Q: The target is an AMP-activated protein kinase glycogen-binding domain-containing protein from the PVC group.

Target sequence: MAQKKNNVRRRRVVFEYEADPGSEVYVAGSFNDWKENAKKLKDQDGEGHFKATAMIPLGTHEYKFKVSGKWCIDPNNPNISKNCHGTLNNVLIVE

Starting binder: MESELELILQAAYELVEDHFKRYGKSKGVSVNKVYDILEKDYGKSLDKSLIKDLIKEIIEEFENQ

Folding the sequences together gives this model.
């Protein structure tokens, strides 16, 4: 029986963002190589509650939302980092 | 601090990842097929609807890369 004991451990993380219904909301971060359109949040009830679940590796990550083409900080996560370019990103710690 | 759900989702992620490594996007992957494999390994699932929804979200993540 083959076992994948060396696979990266991941945890379920829920990303949420409040925006006008009809918005396009994505999350990008170190966990997806900052691929801007890879992880779309969905507004299931049409009330502007955008949500997605992702399996994120253990460790410290940075992320940001792209909301209808504009980069936005997660307003519900006060843990913010400023990179060497002066851009603000949220910090996500997965344990 | 690993719940049964976390273990199942880790396994689901690995199954889907292996599929895309072997076939890329040229072959579809079935939520039901992934679920059936997990059910065989973990016995009766705690919440079939929830687990299938999460499997679907995992598959979509790989399809959109």

All structures and binding outcomes here are computed, not measured.

Would L7E with Y35F make the binder better?

A: Probably, yes; predicted binding improves, and this becomes the current lead. Neither binder position, 7 in helix 1 or 35 in helix 2, steadily touches the target before or after, and the binder's Glu2 loses its salt bridge to target Arg11. The contacts don't explain the gain.

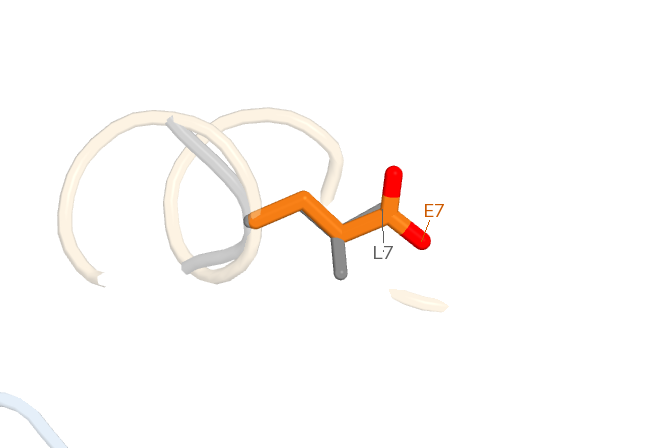
The L7E site, with the old side chain gray and the new orange; target residues, blue in close-ups, are too distant to appear. Here and below, any dashes link polar atoms that lie close in one sampled model; some don't hold up in repeat predictions, and the text doesn't count them.

Q: Is the V29I and E61D variant worth pursuing for binding?

A: Yes, it is predicted to bind better, and both swaps are kept. Binder loop position 29 has no lasting target contact either way. In helix 3, the shorter Asp61 still rests against target Lys39 and keeps the salt bridge. Binder Glu6 also settles against target Arg11, and binder Glu57 gains a hydrogen bond to target Thr53. A shorter acid may fit more snugly, though the swaps' effects aren't separated here.

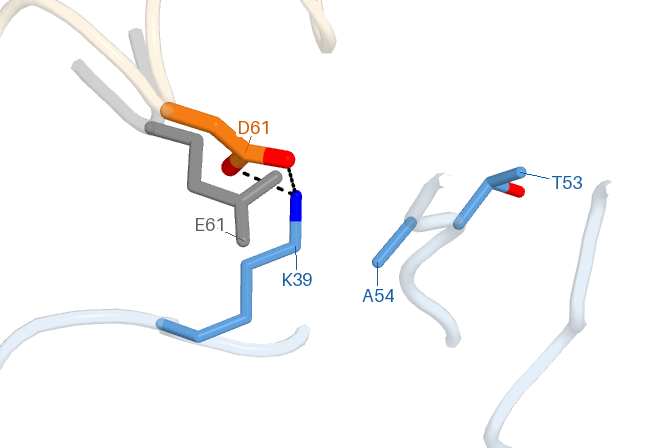
E61D beside target Lys39, Thr53 and Ala54.

Q: Would Q10K with D61E bind better or worse than the current lead?

A: Far worse, by prediction. In the lead, Gln10 of helix 1 hydrogen-bonds to the backbone of target Val8 and Arg10 and lies against target Arg9, while Asp61 pairs with target Lys39. The variant can't be placed reliably, so its contacts are unknown. A lysine might be repelled by those arginines.

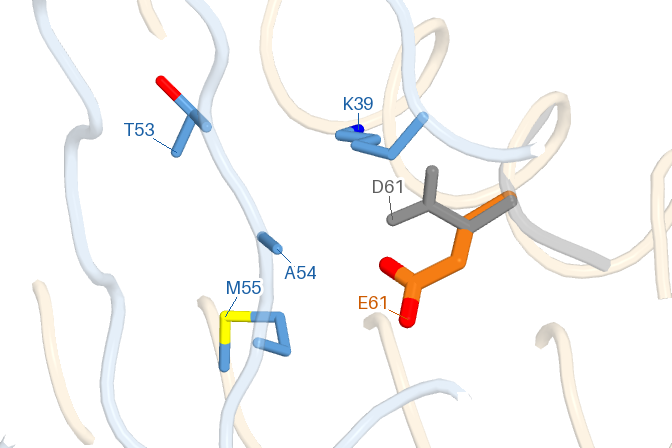
D61E, with the variant laid onto the lead's pose, near target Lys39, Thr53 and Met55.

Q: Suppose N64S and Q65W go in. What happens to binding?

A: Predicted binding drops sharply. At the binder's tail, Asn64 and Gln65 only graze target Ala38 and Lys35, respectively. Ser64 stays marginal, but Trp65 leans on target Asn32 and Lys39, and the binder shifts. Its Glu57 trades target Lys39 for Arg12, and its Leu9 and Leu54 leave target Met55 and Thr53. The bulky ring may win its contacts at the expense of the central fit.

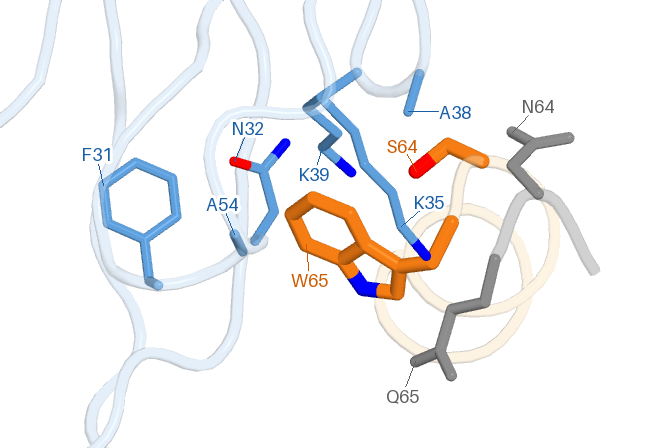
Q65W and N64S among target Asn32, Lys35, Ala38 and Lys39.

Q: Would Y13N with N64M improve the binder?

A: Probably not; it looks worse in the prediction. The binder's Tyr13, in helix 1, hydrogen-bonds to target Arg10 and lies against both it and Met55. Asn13 keeps only the Met55 contact, and binder Glu6 loses its hold on target Arg11. Binder Met64 sits more firmly on target Ala38, but that apparently can't replace a ring that suits arginine and methionine alike.

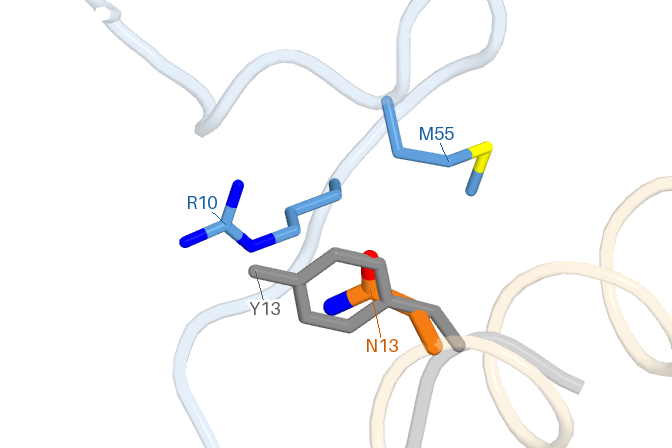
Y13N beside target Arg10 and Met55.

Q: Is D18Q with E57H worth pursuing?

A: No, it is expected to bind far worse, with no dependable bound structure. Binder Asp18, in helix 1, has no steady partner, whereas Glu57 in helix 3 forms a salt bridge with target Lys39 and hydrogen-bonds to target Thr53, including its backbone. Histidine lacks the negative charge, making E57H the likelier cause.

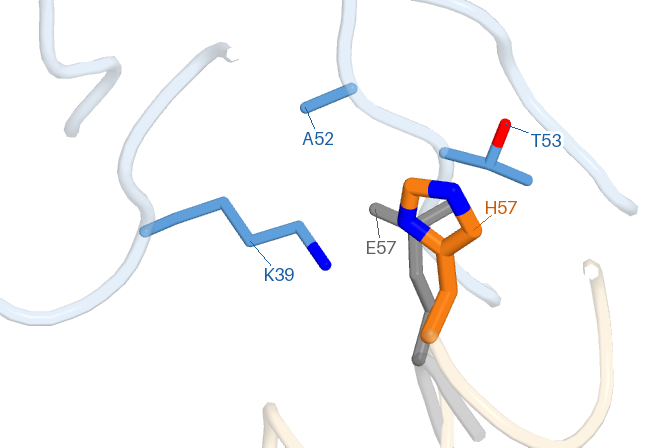
E57H near target Lys39, Ala52 and Thr53.

Q: How would Q10K with H19Y compare with the current lead?

A: Its modelled binding is far worse, and its placement is uncertain. Binder His19, in helix 1, makes no steady target contact, while Gln10 holds the target backbone. Both rounds containing Q10K fare badly, suggesting that a positive charge is unwelcome beside target Arg9 and Arg10.

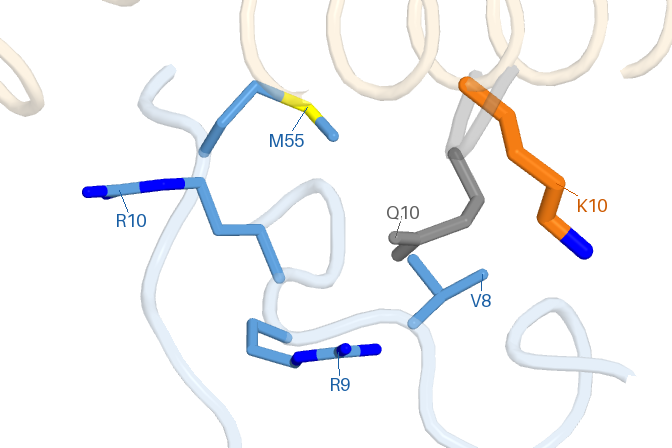
Q10K with target Val8, Arg9, Arg10 and Met55.

Q: What happens to binding with S49V and L54T?

A: Predicted binding increases greatly, and both helix 3 swaps join the current lead. Binder position 49 has no regular contact before or after. Binder Leu54 rests against target Arg12 and Thr53; Thr54 stays against Arg12 and adds a hydrogen bond to it. Binder Leu50 now reaches that arginine too, and binder Glu2 gains a salt bridge to target Arg9, although binder Glu57 gives up a hydrogen bond to Thr53. A small side chain with a hydroxyl plausibly suits the arginine better than leucine does.

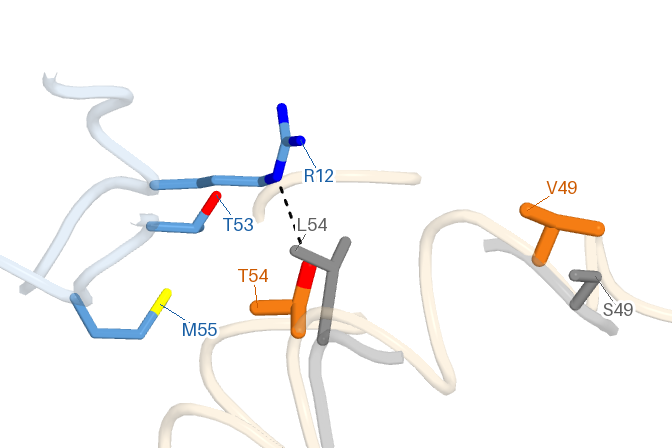
L54T and S49V with target Arg12, Thr53 and Met55.

Q: Would E2L with D61E make the binder better?

A: Probably not; computed binding is weaker. Glu2, in the binder's opening loop, forms salt bridges with target Arg9 and Arg11, whereas Leu2 merely rests on Arg11. Binder Glu61 keeps the pairing with target Lys39, but binder Thr54 moves its packing from target Arg12 to Met55. Either the lost charge or that rearrangement could be responsible.

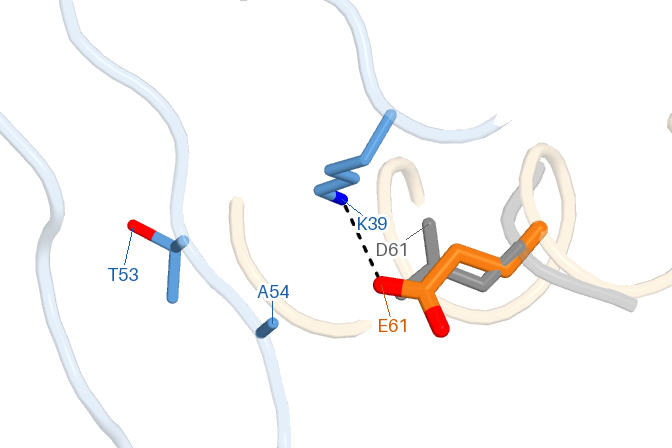
D61E near target Lys39, Thr53 and Ala54.

Q: Is the E6I and E14H variant worth taking further?

A: No, it is predicted to bind far worse, and no trustworthy arrangement emerges. In the lead's helix 1, Glu6 forms a salt bridge with target Arg11, and Glu14 brushes target Asn7 and Arg9. Removing both acids probably weakens attraction to this basic stretch.

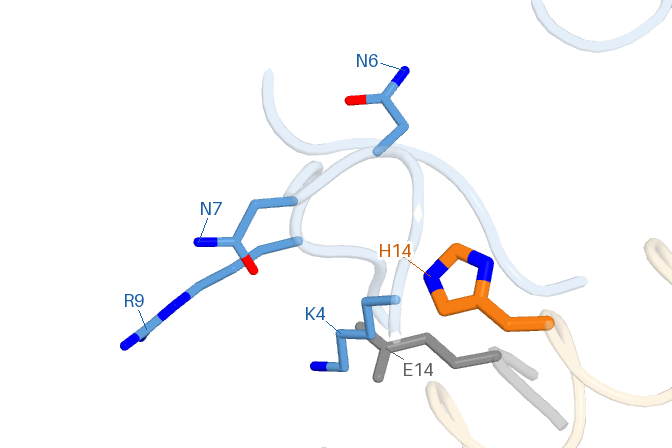
E14H beside target Lys4, Asn6, Asn7 and Arg9.

Q: Would K56L with D61E bind better or worse than the current lead?

A: Worse, according to the prediction. Binder Lys56, in helix 3, sits near the similarly charged target Lys42, and Leu56 removes that pairing without adding a contact. Binder Glu61 retains target Lys39, yet binder Thr54 again shifts its packing from target Arg12 to Met55. Both rounds with that shift share D61E, so the longer acid may outweigh any relief from repulsion.

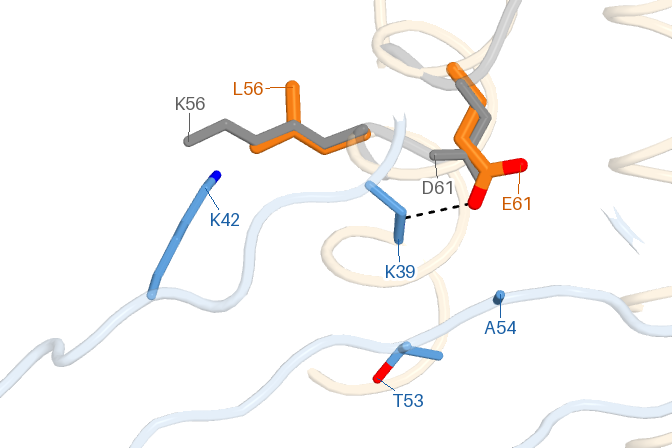
D61E and K56L with target Lys39, Lys42, Thr53 and Ala54.

Q: If E6D and L9K are introduced, what happens to binding?

A: It is expected to fall steeply, and the binder's position becomes unclear. In the lead's helix 1, Leu9 nestles against target Arg12 and Met55, and Glu6 pairs with target Arg11. Lysine would put a positive charge beside an arginine, and aspartate may reach less well; either could matter.

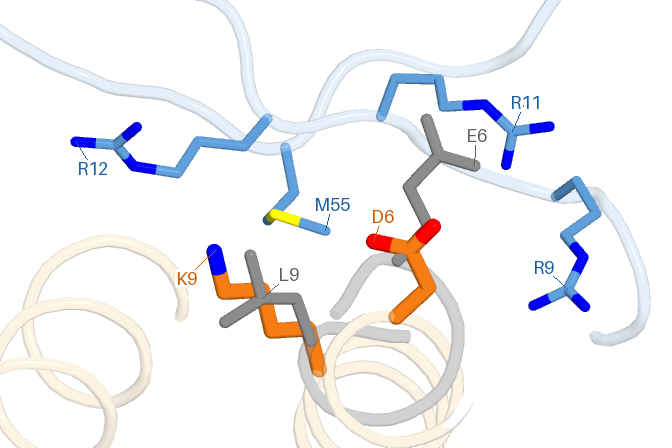
L9K and E6D among target Arg9, Arg11, Arg12 and Met55.

Q: Would T54L with D61E improve the binder?

A: Probably not; predicted binding is far worse. Binder Leu54 touches target Arg12 and Thr53 but can't make threonine's hydrogen bond. The binder's Leu50 also loses target Arg12, and its Glu2 loses the bridge to target Arg9, while its Glu61 still pairs with target Lys39. Val49 remains in the binder, so it appears insufficient to preserve the contacts gained with Thr54.

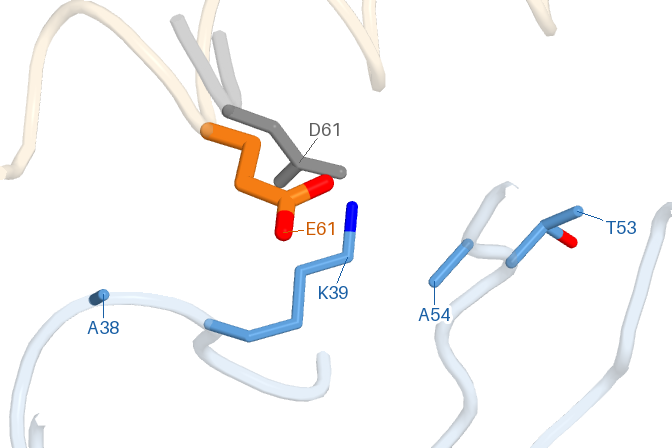
D61E with target Ala38, Lys39, Thr53 and Ala54.

Q: Is E57Y with N64S worth pursuing for binding?

A: No, modelled binding is much weaker, with no credible docked position. Binder Asn64 only skims target Ala38, but binder Glu57 bridges to target Lys39, lies along Ala52 and Thr53, and hydrogen-bonds to the latter's backbone. As with histidine, replacing this acid with a ring probably costs both charge pairing and fit.

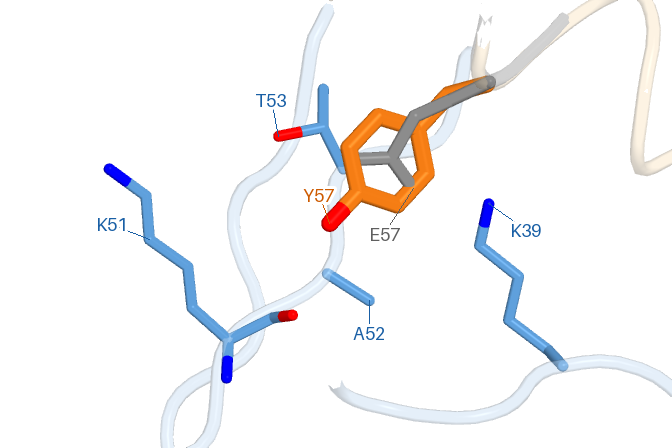
E57Y, with the variant overlaid on the lead's pose, near target Lys39, Lys51, Ala52 and Thr53.

Q: Would T54L with D61Q bind better or worse than the current lead?

A: Far worse in the prediction, and the complex is too uncertain to read new contacts from. The binder loses both the hydroxyl that suits target Arg12 and an acid that pairs with target Lys39. Glutamine can hydrogen-bond but can't form a salt bridge, so both swaps may contribute.

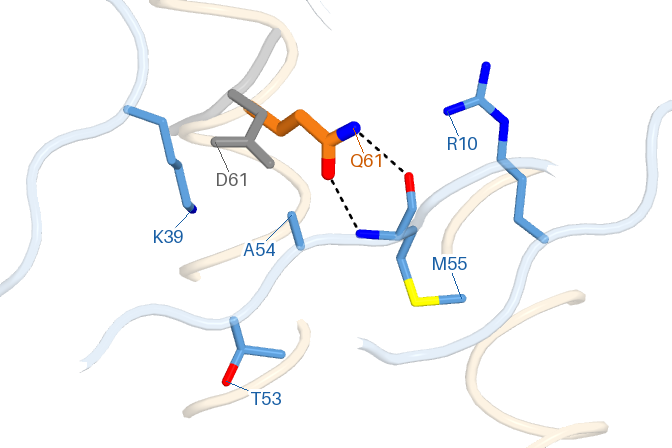
D61Q near target Arg10, Lys39, Thr53 and Met55.

Q: What do E7L and T54L together do to binding?

A: Computed binding decreases greatly. Binder position 7 has no steady partner in either form. Binder Leu54 again meets target Arg12 and Thr53 without the hydrogen bond, while the binder's Leu50 and Glu6 lose their packing against target Arg12 and Arg11, respectively. Each return to Leu54 fares badly whatever accompanies it, which points to Thr54 as important.

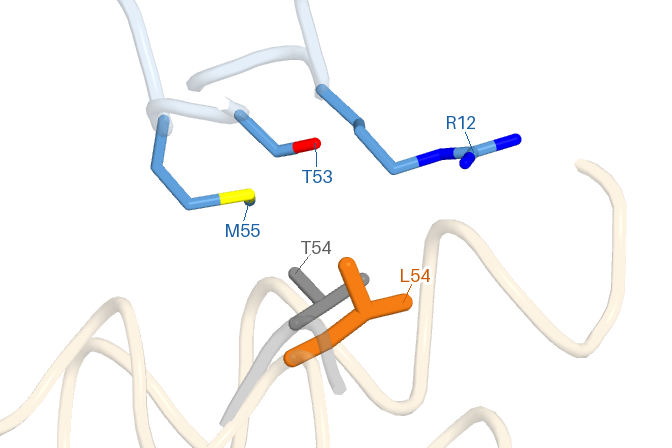
T54L beside target Arg12, Thr53 and Met55.

Q: Would E60S with D61L make the binder better?

A: Probably not; it looks far worse in the prediction, which settles on no reliable placement. In the lead's helix 3, Glu60 and Asp61 form salt bridges with target Lys42 and Lys39, respectively. Neither serine nor leucine offers a countercharge, which likely loosens this end of the helix.

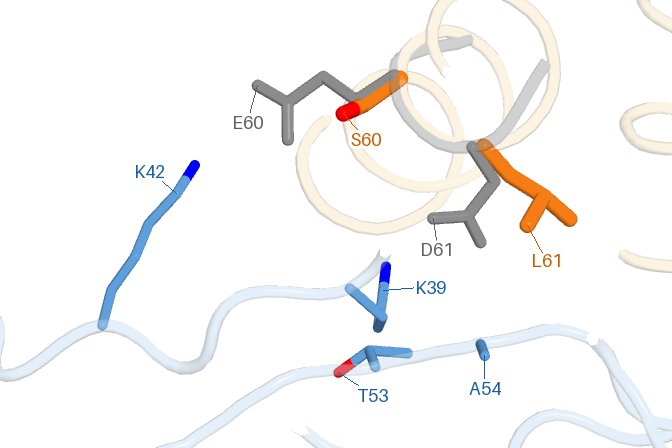
D61L and E60S, with the variant laid onto the lead's pose, near target Lys39 and Lys42.

Q: Is the L9P and Q10L variant worth pursuing?

A: No, it is predicted to bind far worse. Binder Pro9 keeps leucine's contacts with target Arg12 and Met55, but proline tends to distort helices. Binder Leu10 touches target Asn7 and Val8 without glutamine's hydrogen bonds to the target backbone. The binder's Glu2 also loses its bridge to target Arg9, and its Leu50 leaves target Arg12. Helix strain and lost hydrogen bonds are both plausible causes.

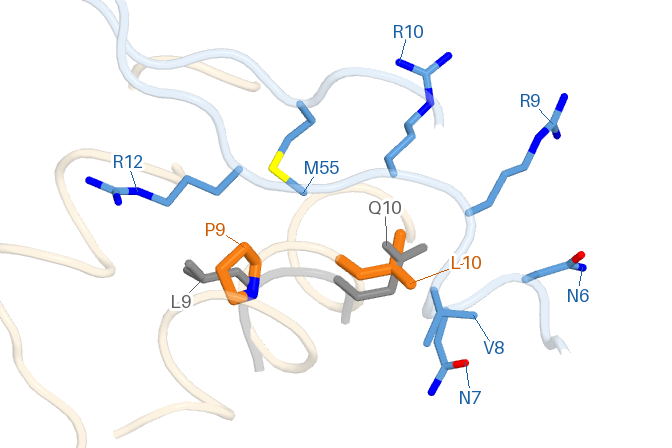
Q10L and L9P among target Asn7, Val8, Arg9, Arg10, Arg12 and Met55.

Q: Which design is best overall?

A: The one carrying L7E, V29I, Y35F, S49V, L54T and E61D. It is predicted to bind far better than the start, with a confidently modelled interface.

Final binder: MESELEEILQAAYELVEDHFKRYGKSKGISVNKVFDILEKDYGKSLDKVLIKDTIKEIIEDFENQ

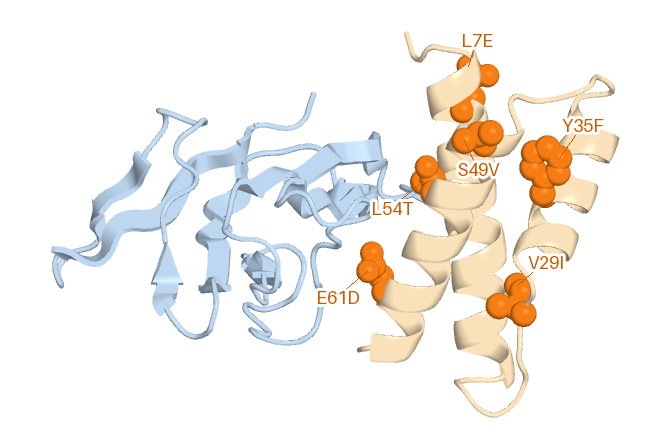
The whole final complex, with the target pale blue, the binder pale orange and side chains that differ from the start as orange spheres.

Q: What does this target want from a binder?

A: The predictions favor acids facing its basic residues: binder Glu2 with target Arg9 and Arg11, binder Glu6 with target Arg11, binder Glu57 and Asp61 with target Lys39, and binder Glu60 with target Lys42. At position 61, the shorter aspartate appears preferable to glutamate.

They also favor nonpolar cover for target Met55 from the binder's Leu9, Tyr13 and Ile58, together with well-placed hydrogen bonds. Binder Gln10 bonds to the target backbone, binder Tyr13 to target Arg10, and the binder's small, polar Thr54 to target Arg12, which binder Leu9 and Leu50 also touch.

Because the swaps come in pairs, individual roles remain inferences. Still, the predictions argue against removing the binder's interface acids, putting lysine at 9 or 10 or proline at 9, shrinking Tyr13, restoring leucine at 54, or adding a bulky tail residue that may pull the binder out of place.